# A minibinder interface with a heavy-metal-associated domain

The target was a heavy-metal-associated domain-containing protein from Campylobacterales.

Target sequence: MTYIYEIQNIRCGGCANTITKELLKIFESVSVDVESKKVTVELKNEDEIAKGSEALKKLGYPLIDEDSGLIDKAKSFVSCAVGKFD

Starting minibinder: SIDEEEFDRFLDEMDELMDRAERDPELRERFIRVLGDDIFQLAEAILEGGDDGAMTEEEREEVIESMMEKFKDFKRRLQ

Computed backbone of the complex, before any changes:
Amino acid sequence: MTYIYEIQNIRCGGCANTITKELLKIFESVSVDVESKKVTVELKNEDEIAKGSEALKKLGYPLIDEDSGLIDKAKSFVSCAVGKFD
Amino acid sequence: SIDEEEFDRFLDEMDELMDRAERDPELRERFIRVLGDDIFQLAEAILEGGDDGAMTEEEREEVIESMMEKFKDFKRRLQ
């Protein structure tokens, strides 16, 4: 089952690398589109949707309709930097 | 506390520098060597400790401020 998250704070290919790496721990496949700010996953069941959004929030990429503050932006920066250079 | 406009400007400057570093192997190596440990330490403080209450919000802001100052020092040395 294909599901699409719309997120904020994504800025670069490094963000995509980090999101992909972490979400592959939950989902069978992950695709990230930095330009459209969409993360596409393959679910086993609908119970996994919340796991994905929670993981994205922890990485600093809350859903477009969630609150984002200074700490979330800092998280997204760190996630992006790690994904880009490590 | 951190001014949000100043922080957004900092992020824009960091994004520009990281984009440059992707295209410039020498700058990439210096960026990782000078700032890499600090970025990794920030990741530990914010990503792993943040949601479970291991650090207070003020402690996280202090880590962010420290990183912003080190970045300013890094930029100064590039000139």

All structures and effects on binding described here were computed, not measured.

## The binder's first two helices and the adjoining loop

The first variant, Asp15→Asn/Arg28→Tyr/Ala43→Tyr, was expected to be a weaker binder than the starting design, which remained the reference. Neutral Asn15 could not keep the aspartate's salt bridge to target Arg11. Tyr28 still lay against target Phe85 but lacked the arginine's hydrogen bond to its backbone, while Tyr43 added target Val82 to an existing contact with Val78. The polar losses may have outweighed that gain, although no replacement was tested alone.

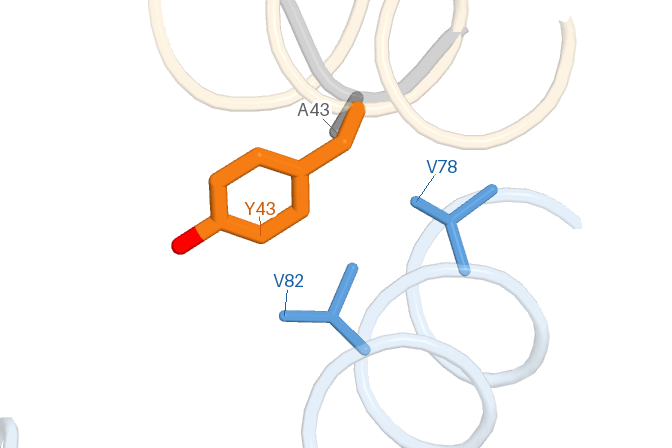
Ala43→Tyr beside target Val78 and Val82, with the old side chain gray, the new one orange and target residues blue. In every panel, a dashed line is a polar contact in that particular model; only those that persist from model to model count as bonds in the text.

Phe40→Asp/Leu47→Glu left predicted affinity about the same and was not kept. Position 40 had no consistent target partner before or after. Glu47 gave up the leucine's contacts with target Leu59 and Lys75, which suggested that leucine had contributed little there.

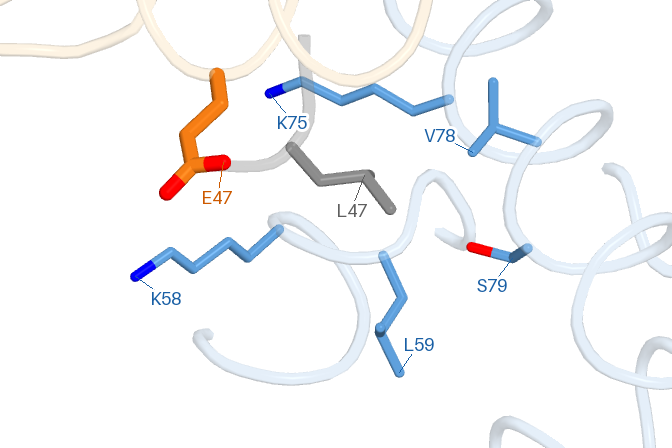
Leu47→Glu with target Lys58, Leu59, Lys75, Val78 and Ser79.

Asp51→His was predicted to be tolerated, without a gain that would change the reference. The loop aspartate had formed a salt bridge with target Lys75, whereas histidine made no lasting contact. The bridge therefore seemed dispensable, as charge pairs often are when water competes for them.

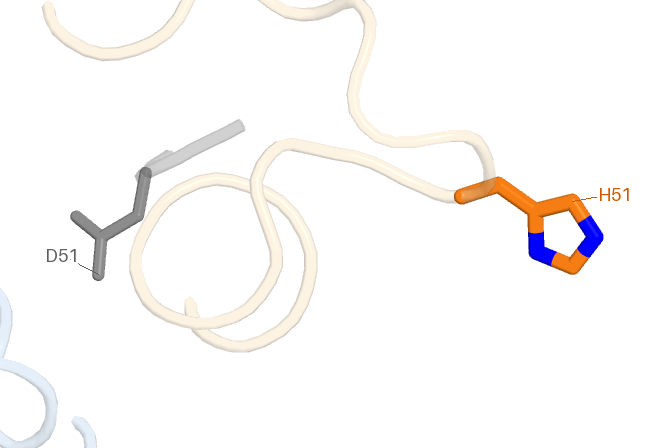
Asp51→His, with the old binder superimposed on the new pose and no target residue near enough to draw.

With Phe7→Ile/Met18→Tyr, predicted affinity fell, and both replacements were dropped. In the reference, these first-helix residues covered opposite ends of a target helix: Phe7 met Leu70, Lys73 and Ala74, and Met18 met Phe77, Ala81, Lys84 and Phe85. The variant could not be placed reliably on the target, so its contacts offered no explanation.

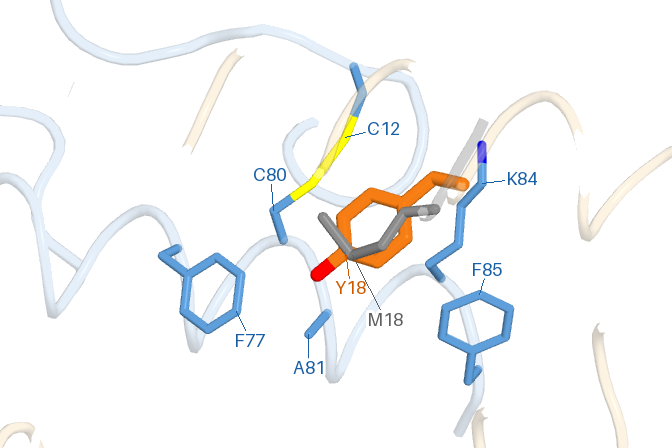
Met18→Tyr with target residues including Phe77, Ala81, Lys84 and Phe85.

## The surfaces around target Leu59 and Phe85

Leu47→Phe/Arg60→Met was predicted to stabilize the complex and became the reference. Where Leu47 had touched target Leu59 and Lys75, the larger ring spanned target Thr18, Glu22, Leu59 and Val82. Its binder neighbor Ile46 also gained target Leu59 and Val78. In the third helix, Met60 kept the contact with target Ile71 and added Lys75. Broader nonpolar packing plausibly explained the gain, but this variant did not separate the two replacements.

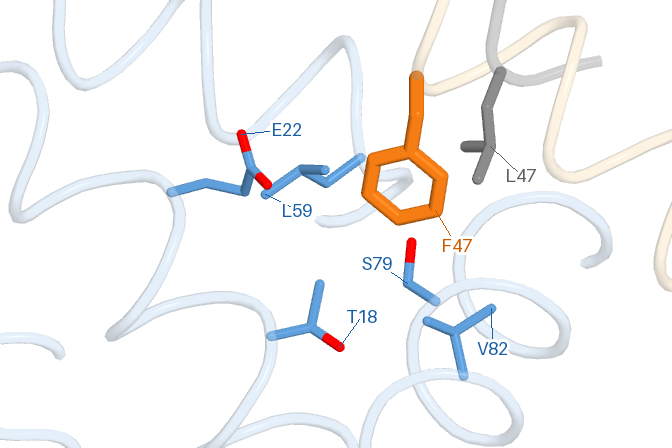
Leu47→Phe with target Thr18, Glu22, Leu59, Ser79 and Val82, the old binder superimposed on the new pose.

Met18→His/Phe47→Leu/Glu61→Ile was disfavored by the calculation and discarded. The more polar His18 lost target Phe77 and Ala81, and Leu47 retained only target Glu22. The binder's own Glu22 also parted from target Lys84 and Phe85. Ile61 sat more firmly against target Ile71 than the glutamate had, but apparently could not offset the losses in both other regions.

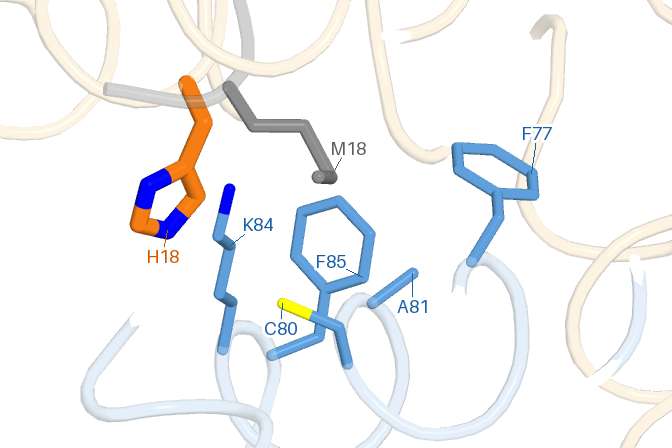
Met18→His among target Phe77, Cys80, Ala81, Lys84 and Phe85.

Met18→Val made little difference to predicted affinity, so methionine stayed. The shorter valine no longer reached target Ala81 but still met Phe77, Lys84 and Phe85. A hydrophobic side chain touching both target rings seemed sufficient here.

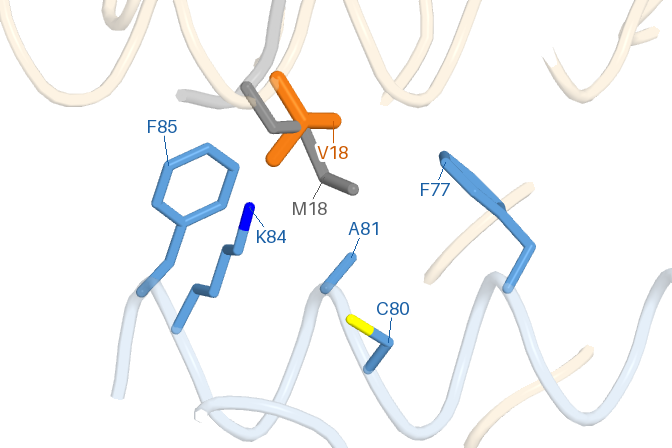
Met18→Val with target Phe77, Ala81, Lys84 and Phe85.

The pair Met18→Tyr/Glu22→Asp was predicted to destabilize the complex and was not adopted. Tyr18 kept target Phe77, Ala81 and Lys84 but lost Phe85. The shorter Asp22 preserved the salt bridge to target Lys84, yet no longer rested against that residue or Phe85. Both positions had thus withdrawn from the same ring, a plausible cost that the surviving charge pair did not cover.

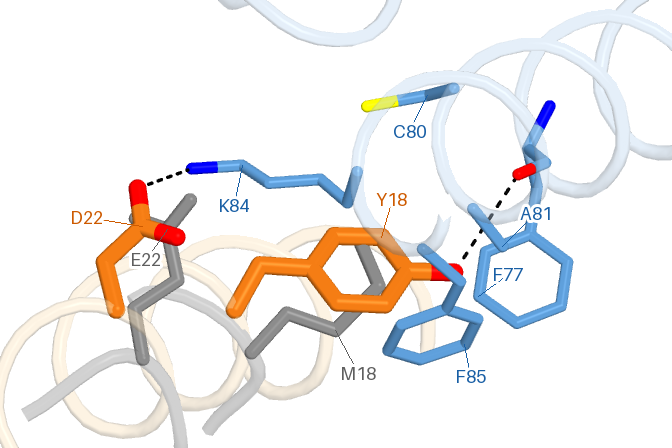
Met18→Tyr/Glu22→Asp beside target Phe77, Ala81, Lys84 and Phe85.

With Ile32→Phe, predicted affinity rose, and this variant became the reference. The isoleucine, in the second helix, had made no persistent target contact, whereas phenylalanine reached target Phe85. Binder Phe31 lost its own contact with that residue, so the new ring probably served as a better partner for it. Here the gain could be assigned to a single replacement.

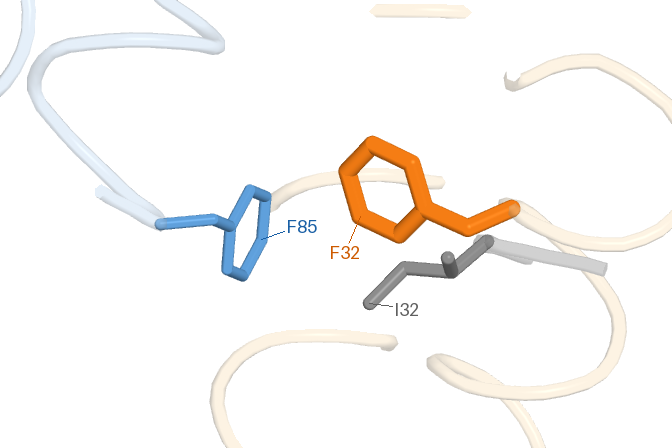
Ile32→Phe next to target Phe85.

Phe47→Met was expected to give a weaker binder, and phenylalanine was retained. Methionine touched target Ser79 and Val82 but not Thr18, Glu22 or Leu59, and binder Ile46 lost a backbone hydrogen bond to target Lys58. This isolated change suggested that hydrophobicity alone was insufficient: a broad, rigid ring seemed to fit the surface better than a narrow, flexible chain.

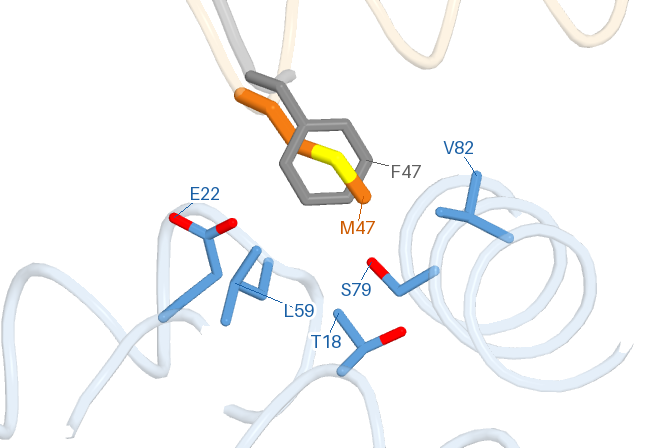
Phe47→Met with target Thr18, Glu22, Leu59, Ser79 and Val82.

Arg28→Asp was predicted to be severely damaging and was rejected. The long arginine had lain against target Phe85. Aspartate had no stable target contact, and binder Glu22 also lost touch with Phe85. Besides uncovering the ring, the charge reversal may have caused repulsion from binder Glu22 or the target's acidic C-terminus, though the contacts alone did not establish why the penalty was so large.

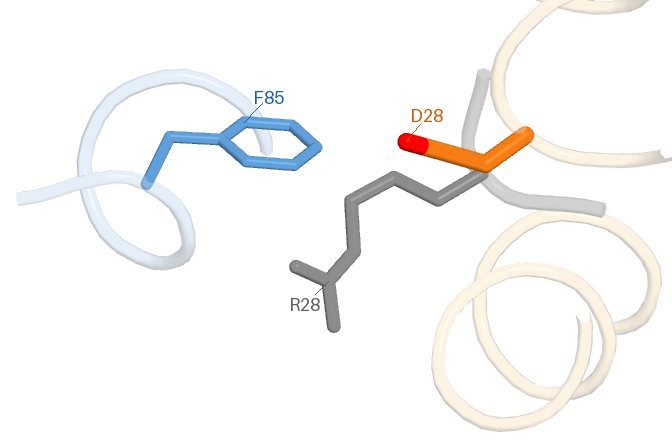
Arg28→Asp with target Phe85.

For Phe32→Val/Ile46→Gln, predicted affinity fell, leaving the reference in place. Val32 fell short of target Phe85, although binder Ala21 and Phe31 now touched it and Arg28 hydrogen-bonded to its backbone. Gln46 stayed against target Lys75 and Val78 and formed hydrogen bonds to Ser79 and the backbones of Leu59 and Lys75, but lost the packing with Leu59 and the backbone bond to Lys58. The new polar contacts apparently did not repay these losses, and either replacement could have been responsible.

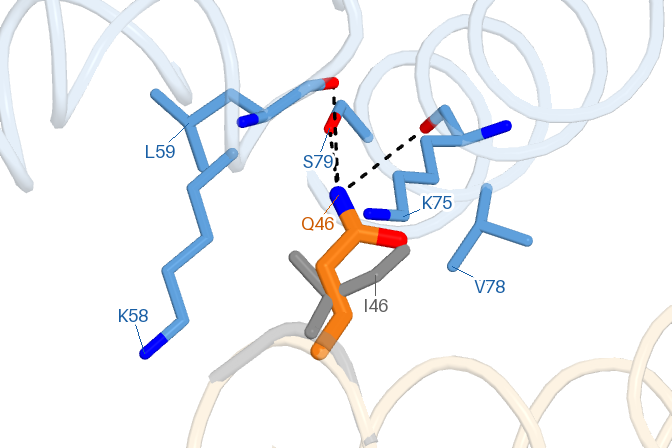
Ile46→Gln among target Lys58, Leu59, Lys75, Val78 and Ser79.

## Along the target helix and its flanks

Glu29→Arg/Leu42→Met/Glu57→Asp was favored by the calculation, and all three replacements entered the reference. Leu42 had touched only target Val78, whereas the longer methionine also reached Ala74 and Lys75. Position 29 stayed out of regular contact with the target, and position 57 met target Ile71 with either acid. Met42 offered the most direct explanation, but its effect was not isolated. The gain came despite some losses, including the salt bridge from binder Asp19 to target Lys84.

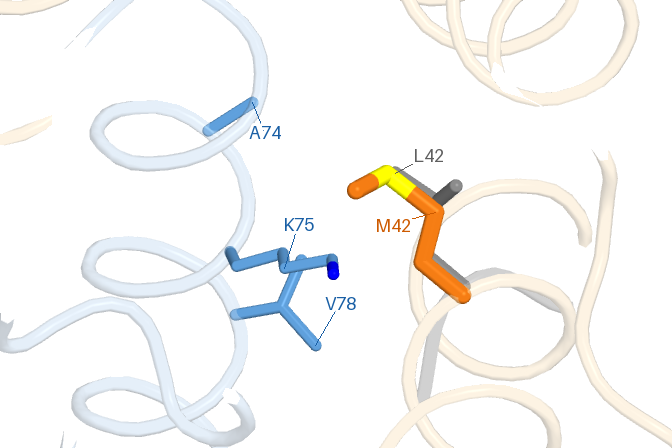
Leu42→Met beside target Ala74, Lys75 and Val78.

In the binder's third helix, Phe74→Leu was predicted to be roughly neutral and was not carried forward. Neither side chain engaged the target consistently. The bridge between binder Asp19 and target Lys84 returned without evident benefit.

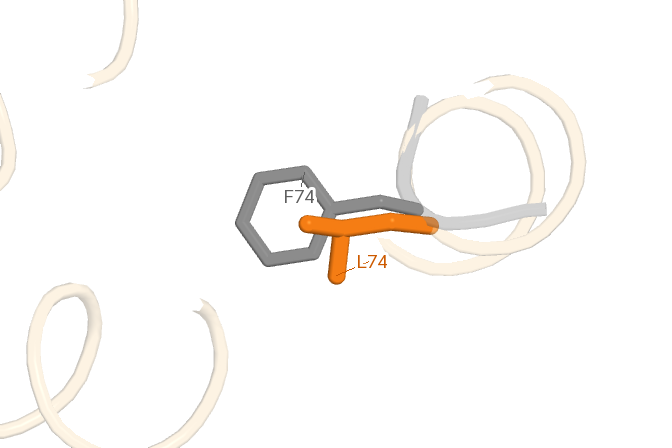
Phe74→Leu, with no target residue close enough to be shown.

The calculation disfavored Phe7→Met/Ser66→Glu, so the reference stood. Met7 kept target Leu70 and Ala74 but lost Lys73, while position 66 had no regular target partner in either form. Binder Glu4 gained contact with target Leu70 and a salt bridge to Lys73. Losing the ring's coverage was a likely cause, although an indirect effect of the added charge at position 66 remained possible.

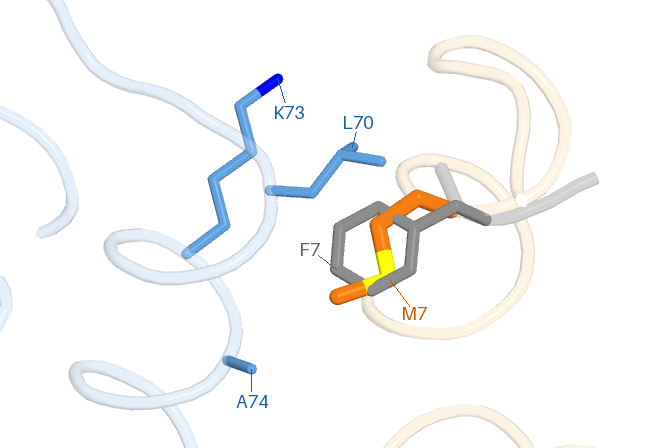
Phe7→Met with target Leu70, Lys73 and Ala74.

Leu11→Asn/Phe47→Tyr was expected to be a much weaker binder and was set aside. Leu11 had rested against target Lys73 and Phe77, which the polar asparagine only grazed. Tyr47 kept target Glu22, Leu59 and Val82 but lost Thr18, and the backbone hydrogen bond from binder Gly49 to target Lys58 disappeared. Both replacements put polar groups into nonpolar packing positions, which may have been costly, but their shares of the penalty were unresolved.

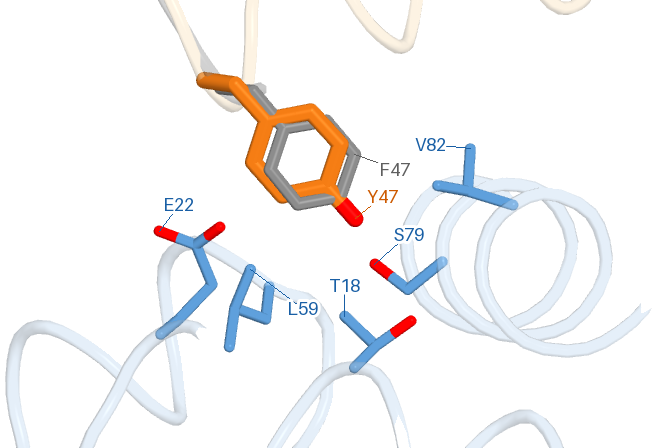
Phe47→Tyr beside target Thr18, Glu22, Leu59, Ser79 and Val82.

Asp19→Ser was predicted to be tolerated, with essentially no change, and the reference kept aspartate. Asp19 had only brushed target Lys84 in this reference, and serine found no lasting partner. This agreed with the way its salt bridge had come and gone without an apparent benefit.

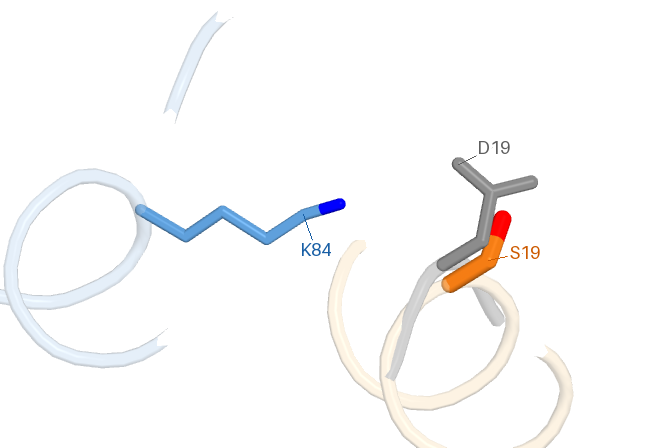
Asp19→Ser with target Lys84.

Phe47→Ile/Asp57→Trp was predicted to destabilize the complex and was not kept. Isoleucine made only glancing contacts with target Glu22, Lys58, Leu59 and Val82, in place of the ring's broad packing. Trp57 touched target Ile71, as aspartate had, while binder Glu61 lost that contact. Poorer filling at position 47 fitted the earlier results, although the bulky tryptophan could also have contributed.

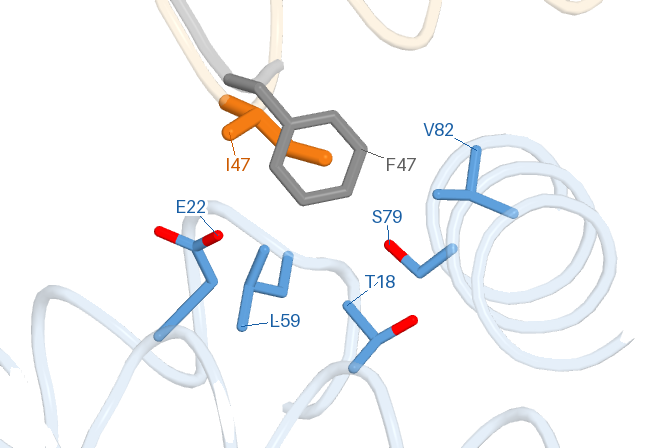
Phe47→Ile with target Thr18, Glu22, Leu59, Ser79 and Val82.

## The interface as a whole

The best design carried Glu29→Arg/Ile32→Phe/Leu42→Met/Leu47→Phe/Glu57→Asp/Arg60→Met. Its predicted affinity was far above that of the starting design, and its interface was modelled with confidence.

Final sequence: SIDEEEFDRFLDEMDELMDRAERDPELRRRFFRVLGDDIFQMAEAIFEGGDDGAMTDEEMEEVIESMMEKFKDFKRRLQ

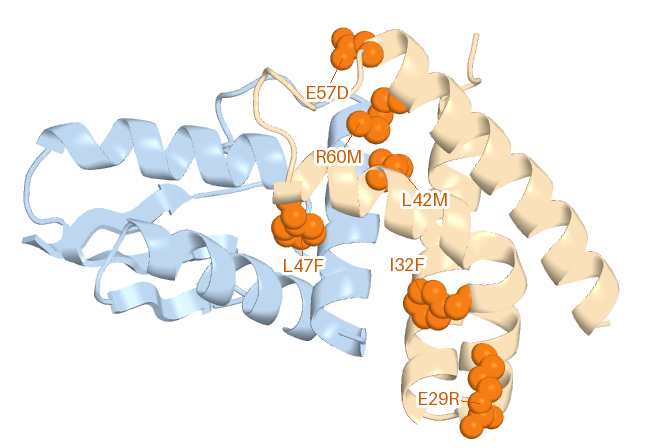
The final complex, with the target pale blue, the binder pale orange and side chains that differ from the start as orange spheres.

The predictions favored nonpolar coverage of the target's helical stretch from Leu70 to Phe85, extended onto the neighboring surface. The clearest preferences were for phenylalanine at binder position 47, across target Thr18, Glu22, Leu59 and Val82, and at position 32, against target Phe85. That target ring was also flanked by binder Arg28, strongly preferred over aspartate, by binder Glu22, and by position 18, where methionine or valine served.

With less certainty, because the replacements came in combinations, the predictions favored an aromatic ring at binder position 7, leucine at 11, methionine at 42 and 60, and isoleucine at 46. Binder positions 19, 40, 51 and 74 tolerated the replacements tried, and the salt bridges from Asp19 and Asp51 appeared optional.

The calculations argued against an acid at position 28 and against giving up Phe47. Variants with tyrosine or histidine at 18, or a polar amide at 11 or 46, were also disfavored, always alongside other changes. Overall, the predictions favored side chains that reached and covered the target's hydrophobic surface, and gave little support to trading that coverage for hydrogen bonds.